# Binding a Mixed Surface on ParE

Burying a hydrophobic side chain is usually favorable, but burying a charge without a partner is costly. The site on ParE, a plasmid stabilization system protein from an unclassified Flavobacterium, posed both problems at once: leucines, isoleucines and a tryptophan lay among acidic and basic residues.

Target sequence: MLKSVRWSSFASKDLSNLLDYLEAKWNKKVCLNFIEKLDHSIHQIQINPAQFPYFNASLQIRKCVITKHNSLFYRVTSTRIEILRLYDTRQNPNDFSF

Starting minibinder, 94 residues: MTFEEALEIVKKSGLTEAGKFILHVFFLRQLVKDFEKNPTPENKKNILQAFFVFGKAEKLPGNLETYYKLSLDIVKDEKIKEEIKKIYEEVKNQ

Folding the sequences together gives this model.
């Protein structure tokens, strides 16, 4: 049975902001295509939570690249996948908290 | 866009449960922006339906709270924020 997925408040806001950006710069179809890619990446994490490398091993934070511009940061617990941040690579990742 | 249109797209999406949450966020943004731009009874009803149907999912506790907080972050008009708060309280108490 696959682990359930939980989005942090930070990650949920990251998602909302990214969808705003994609829709404003491009269109609704680009947003929907991104949503499909994001869903695929999260499903791959659920299938094998350890397949993506650590971003910060001491904090147990892993990084999954979704597109060349977007990466998903997550932690695996005994019961679930915790989505911590959805990062746009055009931002400095060292400037945001988990 | 209406809530019924958004719901139909979610149902037909073929996405996982995690992906449906993402799609809920996508449509919530649009419904909230439409309500702020044109606060008709119909657009208010769309928000209420989104909070109730999208937000009452039991798989991730706090989905309704998440959608409420996101809605407040999106809206700039204080009168509209108060309307969203009233909708949230109505749904929460059901």
């Amino acid at each position: 049975m696959l682990k359930s997925v939980r989005w942090s408040s930070f990650a949920s806001k990251d998602l909302s902001n990214l969808l705003d950006y994609l829709e404003a710069k491009w269109n609704k179809k680009v947003c929907l295509n991104f949503i499909e890619k994001l869903d695929h990446s999260i499903h791959q994490i659920q299938i094998n939570p350890a397949q993506f490398p650590y971003f910060n091993a001491s904090l147990q934070i892993r990084k999954c690249v979704i597109t060349k511009h977007n990466s998903l940061f997550y932690r695996v617990t005994s019961t679930r996948i915790e989505i911590l941040r959805l990062y746009d690579t055009r931002q400095n990742p060292n400037d945001f908290s988990f | 866009m209406t809530f019924e249109e958004a719901l139909e797209i979610v149902k037909k999406s073929g996405l996982t449960e995690a992906g449906k949450f993402i799609l809920h966020v996508f449509f919530l943004r649009q419904l909230v922006k439409d309500f702020e731009k044109n606060p008709t009874p119909e657009n208010k009803k769309n928000i209420l339906q989104a909070f109730f149907v999208f937000g009452k999912a039991e798989k991730l506790p706090g989905n309704l709270e998440t959608y409420y907080k996101l809605s407040l972050d999106i809206v700039k008009d204080e009168k509209i924020k108060e309307e969203i708060k009233k909708i949230y309280e109505e749904v929460k108490n059901q």

Every structure, and every gain, loss or tie described here, was computed rather than measured. Each round mutated the incumbent, the best binder so far, and was judged against it.

## Helix 2 and the charged rim

Round 1 tried F26L. The binder's Phe26 had rested against target Leu19, Lys28, Cys31, Leu32 and Ile35. Predicted affinity worsened. Leucine reached only Leu19 and Ile35 of that patch. Lost coverage might have contributed, though size alone need not explain the preference at this position.

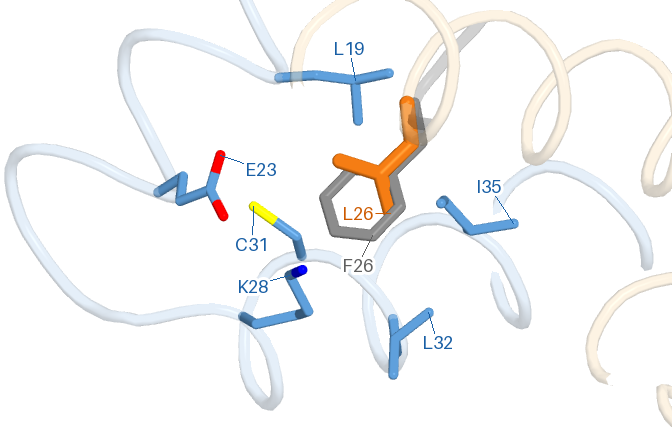
F26L near target Leu19, Lys28, Cys31, Leu32 and Ile35, with the old side chain gray, the new one orange and target residues blue. The close-ups each come from a single predicted structure, whose polar contacts are dashed; the text follows the consensus of the predictions, so the two can differ.

Round 2 combined R29L and K33D. Binder Arg29 had lain along target Ser16 and Leu19 and formed salt bridges with Asp20 and Glu23, while binder Lys33 also paired with Asp20. Modeling suggested a large loss of affinity. No reliable pose emerged. Removing positive charges and adding a negative one beside an acidic patch was the likely cause, but neither mutation could be blamed alone.

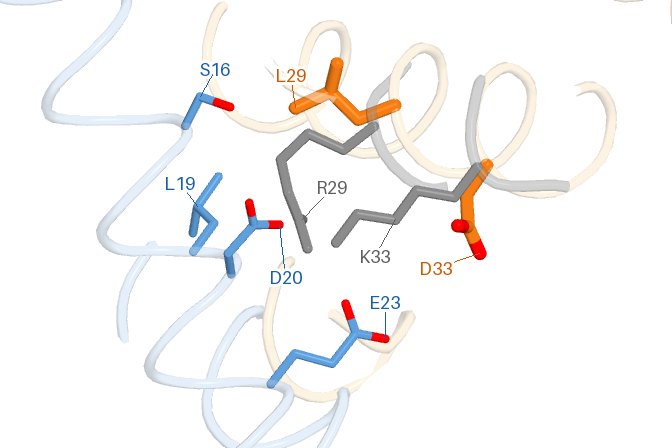
R29L and K33D laid onto the earlier pose, near target Ser16, Leu19, Asp20 and Glu23.

The mutation in round 3 was D73E, where the binder's aspartate had packed and paired with target Lys13. The computed outcome was essentially no change. Glutamate kept the salt bridge, suggesting that either acid could reach the flexible lysine.

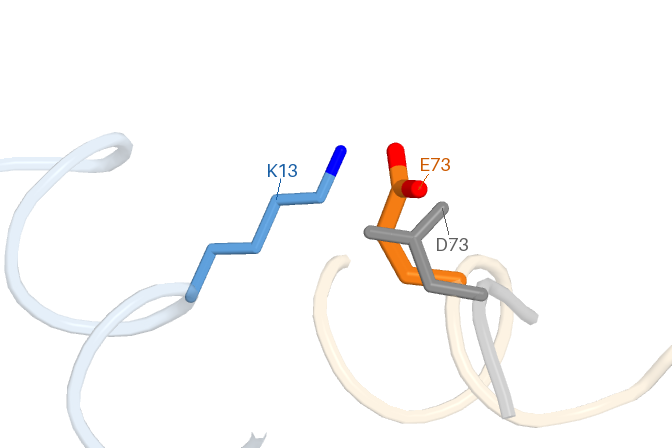
D73E beside target Lys13.

## The loop and the adjoining helix

Round 4 introduced L15K in the binder's loop, where leucine had leaned on target Glu36 and Asp39. Predicted affinity fell sharply. Despite the nearby acids, lysine made no stable contact. Binder Thr16 also lost its backbone hydrogen bond to Asp39 and its packing on Asp39 and His43, so the leucine had probably helped seat the loop.

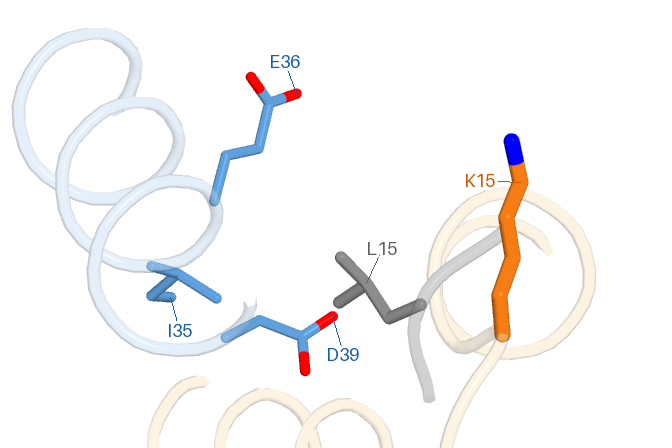
L15K near target Ile35, Glu36 and Asp39.

Round 5 tested F27L, at a binder position with no consistent target contact. Modeling indicated a gain in affinity, and this variant became the incumbent. Leucine made no steady contact either, but binder Gln30 gained a hydrogen bond to target Lys28. The benefit was presumably indirect, perhaps a small adjustment of helix 2.

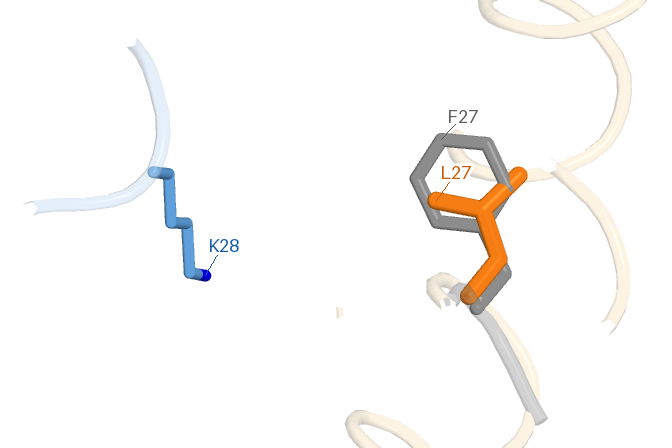
F27L with target Lys28.

Round 6 made the mutation L15N, again replacing the leucine that lay against target Glu36 and Asp39. The predicted result was a steep decline. Asparagine only grazed Asp39, and binder Thr16 again lost its backbone hydrogen bond and packing there. Both polar replacements thus pointed to a need for nonpolar packing, even beside acids.

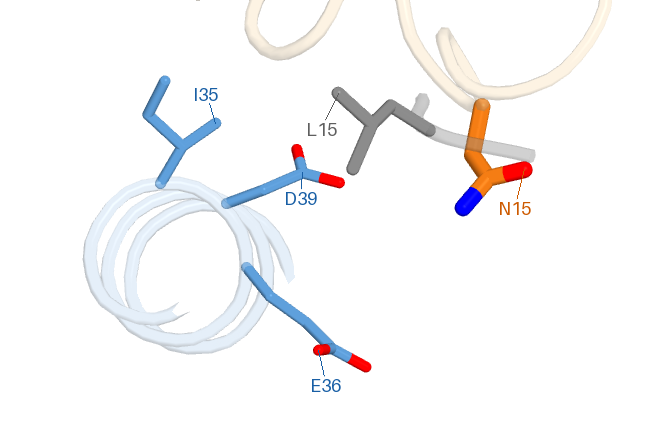
L15N near target Ile35, Glu36 and Asp39.

In round 7 came G19L, at a binder glycine whose backbone had hydrogen-bonded to target Asp39. Computed affinity dropped heavily. The variant could not be placed with confidence. A backbone approaching the target so closely probably left no room for leucine.

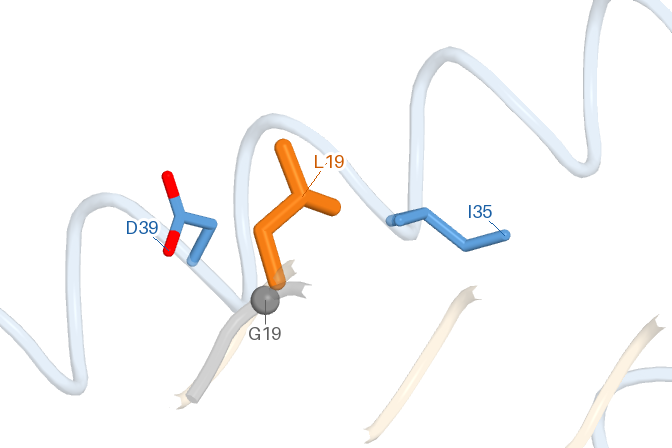
G19L near target Ile35 and Asp39.

Round 8 tried I22A. The binder's isoleucine had sat among target Trp7, Leu15, Ile35 and Leu38. In the model, the binder gained affinity, and the mutation joined F27L in the incumbent. Alanine kept only Leu15 and Ile35, but binder Phe21 now reached target Leu15, and binder Leu23 reached Ile35. The smaller side chain may have let the helix settle closer.

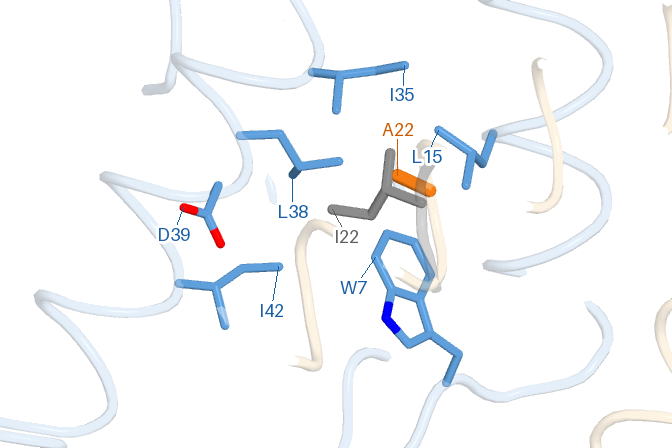
I22A among target Trp7, Leu15, Ile35, Leu38, Asp39 and Ile42.

Round 9 paired A22Y with V25L. Binder Ala22 had touched target Leu15 and Ile35, and binder Val25 had touched target Leu15 and Ser16. The outcome for predicted binding was a large decline. Tyrosine hydrogen-bonded to target Trp7 and packed against Trp7, Leu15, Leu38 and Ile42. However, Leu25 scarcely met the target, and binder Phe21 and Leu70 lost contacts. Added bulk may have wedged the surfaces apart, though the two mutations were never separated.

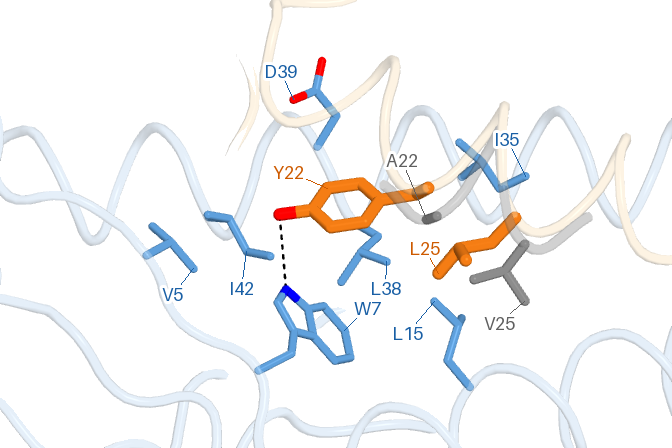
A22Y and V25L with target Val5, Trp7, Leu15, Ile35, Leu38, Asp39 and Ile42.

## The flanking helices

Round 10 introduced L70I in the binder's helix 4, where leucine had rested on target Ser12. Predicted affinity held steady, so the incumbent stayed. Isoleucine lay against target Ser16 instead, apparently an even trade.

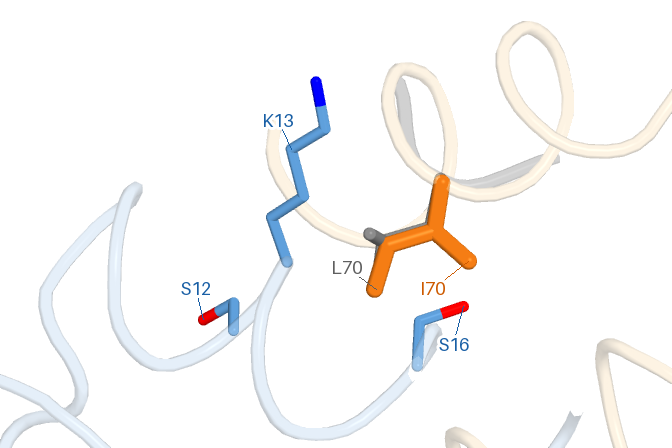
L70I near target Ser12, Lys13 and Ser16.

Round 11 combined I9M and K20L, at binder positions that had made no lasting target contact. Modeling suggested improved affinity, and both were carried forward. Met9 reached target Leu32, while Leu20 made no steady contact. Elsewhere, binder Phe21 gained target Ser12, binder Leu60 gained Ser4, and binder Lys33 paired with Glu23. This round alone could not assign the credit.

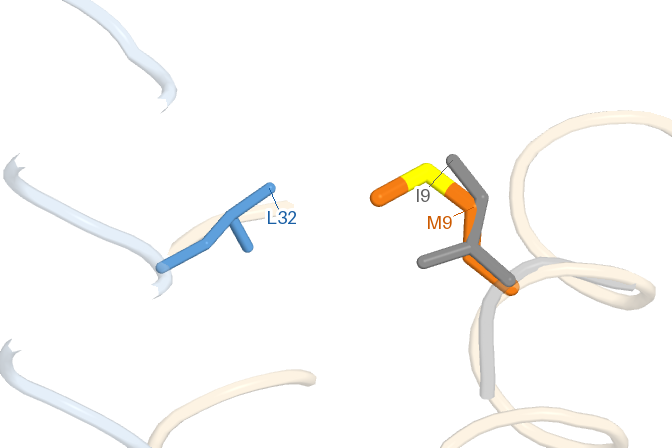
I9M beside target Leu32.

The mutation in round 12 was L70Y, replacing a leucine that by then spanned target Ser12, Lys13 and Ser16. Computed binding was about the same, and leucine stayed. Tyrosine packed on and hydrogen-bonded to Ser16, while binder Arg29 lost its own bond to that serine. The position appeared tolerant of different shapes.

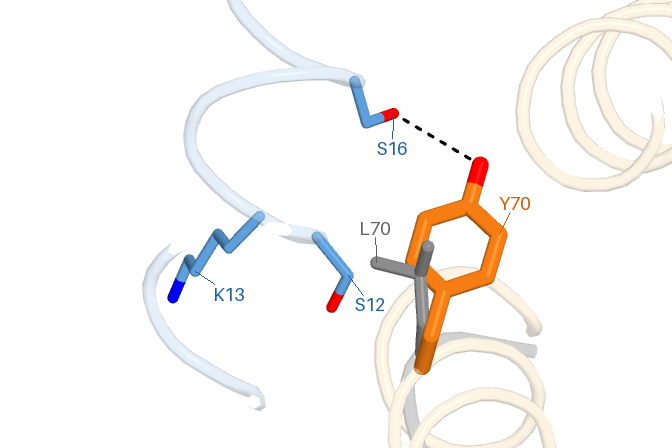
L70Y near target Ser12, Lys13 and Ser16.

Round 13 tested I74K, where the binder's isoleucine had only brushed target Ser16. Predicted affinity was maintained, leaving the incumbent in place. Lysine hydrogen-bonded to target Ser16 and Asn17 and formed a salt bridge with Asp20. Meanwhile, binder Arg29 lost its hydrogen bond to Ser16, and binder Gln30 let go of target Lys28. These losses, with the cost of stripping water from polar groups, may have canceled the gains.

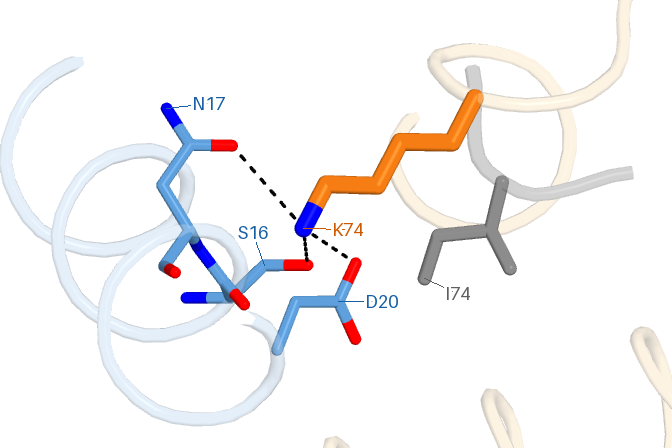
I74K near target Ser16, Asn17 and Asp20, with the old binder laid onto the new pose.

Round 14 applied M9I, reverting the methionine that touched target Leu32. In the model, the binder retained its affinity, and the incumbent kept Met9. Isoleucine lost the contact at little cost, implying that K20L had supplied most of round 11's gain. Direct contacts did not explain how.

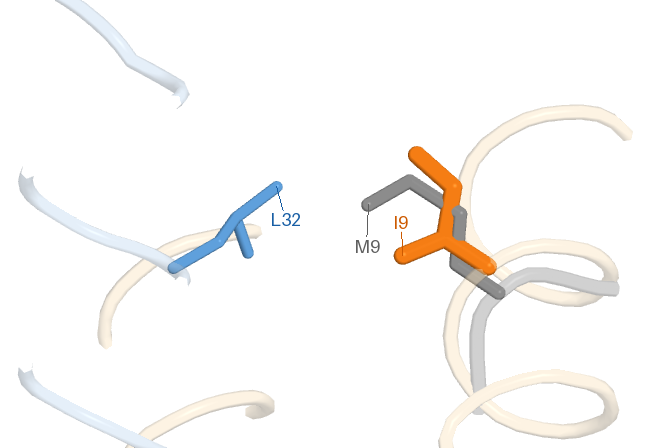
M9I beside target Leu32.

## The hydrophobic face and the strand edge

Round 15 made the mutation F26D, removing the ring that covered target Lys28, Cys31, Leu32 and Ile35. The predicted outcome was no clear change, and phenylalanine stayed. Aspartate touched target Leu19 and Ile35 and sat near the like charge of Glu23, while binder Arg29 gained a salt bridge to Glu23. The contacts did not explain why aspartate was tolerated when leucine had not been, although the incumbent had changed since round 1.

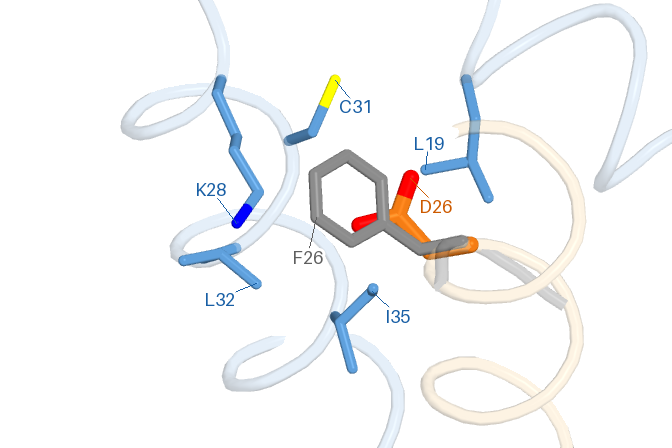
F26D near target Leu19, Lys28, Cys31, Leu32 and Ile35.

Round 16 tried L23K, at a binder leucine that had lightly touched target Leu32 and Ile35. Computed affinity worsened. Lysine packed on Leu32 but found no charged partner, probably a poor fit for this nonpolar patch.

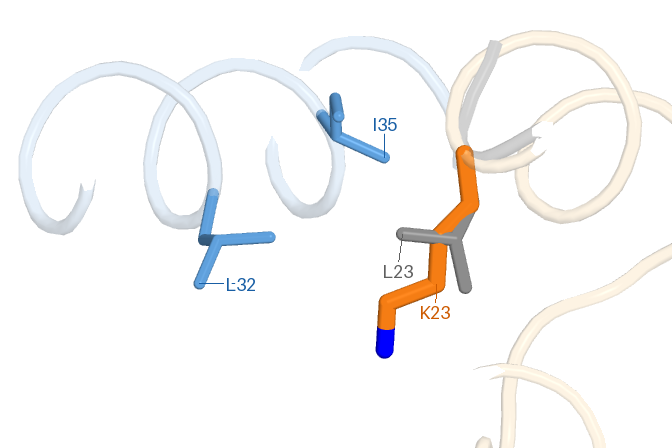
L23K near target Leu32 and Ile35.

Round 17 introduced F21L. The binder's ring had bridged target Trp7, Ser12 and Leu15. Modeling pointed to a loss of affinity. Leucine kept only Trp7, and binder Ala18 and Val25 lost contacts too, suggesting that the ring had steadied its neighbors.

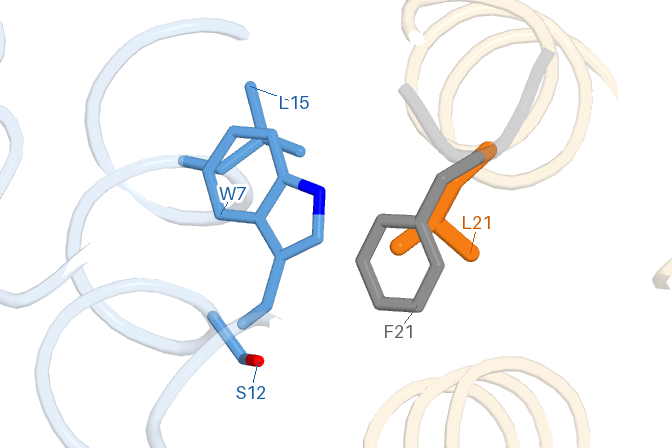
F21L near target Trp7, Ser12 and Leu15.

Round 18 combined A18T and T66N. Binder Ala18 had touched target Val5 and Ile42, while binder Thr66 had packed on target Trp7 and hydrogen-bonded to its backbone and to Arg6. Predicted binding was little changed, and neither mutation was kept. Thr18 retained Ile42, while Asn66 preserved the backbone bond and touched target Ser12. Keeping those contacts may have sufficed.

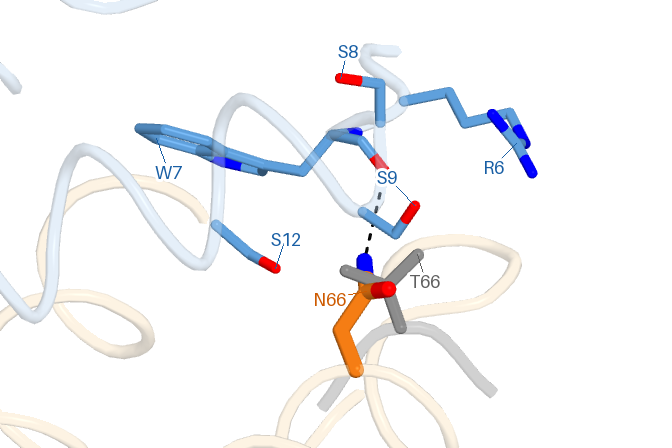
T66N near target Arg6, Trp7, Ser8, Ser9 and Ser12.

## The interface as a whole

The best design was the incumbent from round 11, carrying I9M, K20L, I22A and F27L. It was predicted to bind far better than the starting design, with a confidently modeled interface.

Final sequence: MTFEEALEMVKKSGLTEAGLFALHVFLLRQLVKDFEKNPTPENKKNILQAFFVFGKAEKLPGNLETYYKLSLDIVKDEKIKEEIKKIYEEVKNQ

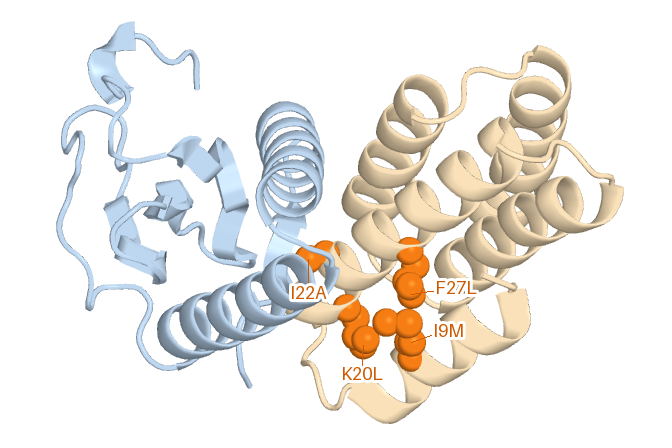
The final complex, with the target pale blue, the binder pale orange and side chains that differ from the start as orange spheres.

The predictions favored a close-fitting helix 2: binder Phe21 against target Trp7 and Leu15, a small alanine at binder position 22, and nonpolar Leu23 near target Leu32 and Ile35. At target Asp39, they favored binder Gly19 and a loop in which Leu15 supported the hydrogen bonds of Thr16. They also favored keeping binder Arg29 and Lys33 opposite target Asp20 and Glu23, and leucines at binder positions 20 and 27, which seemed to act indirectly.

Binder positions 9, 70, 73 and 74 tolerated the alternatives tried, while position 26 gave mixed evidence. The predictions disfavored polar residues at binder position 15, bulk at 19, lysine at 23, leucine at 21, enlarging 22 and 25 together, and stripping the positive charges from 29 and 33 together.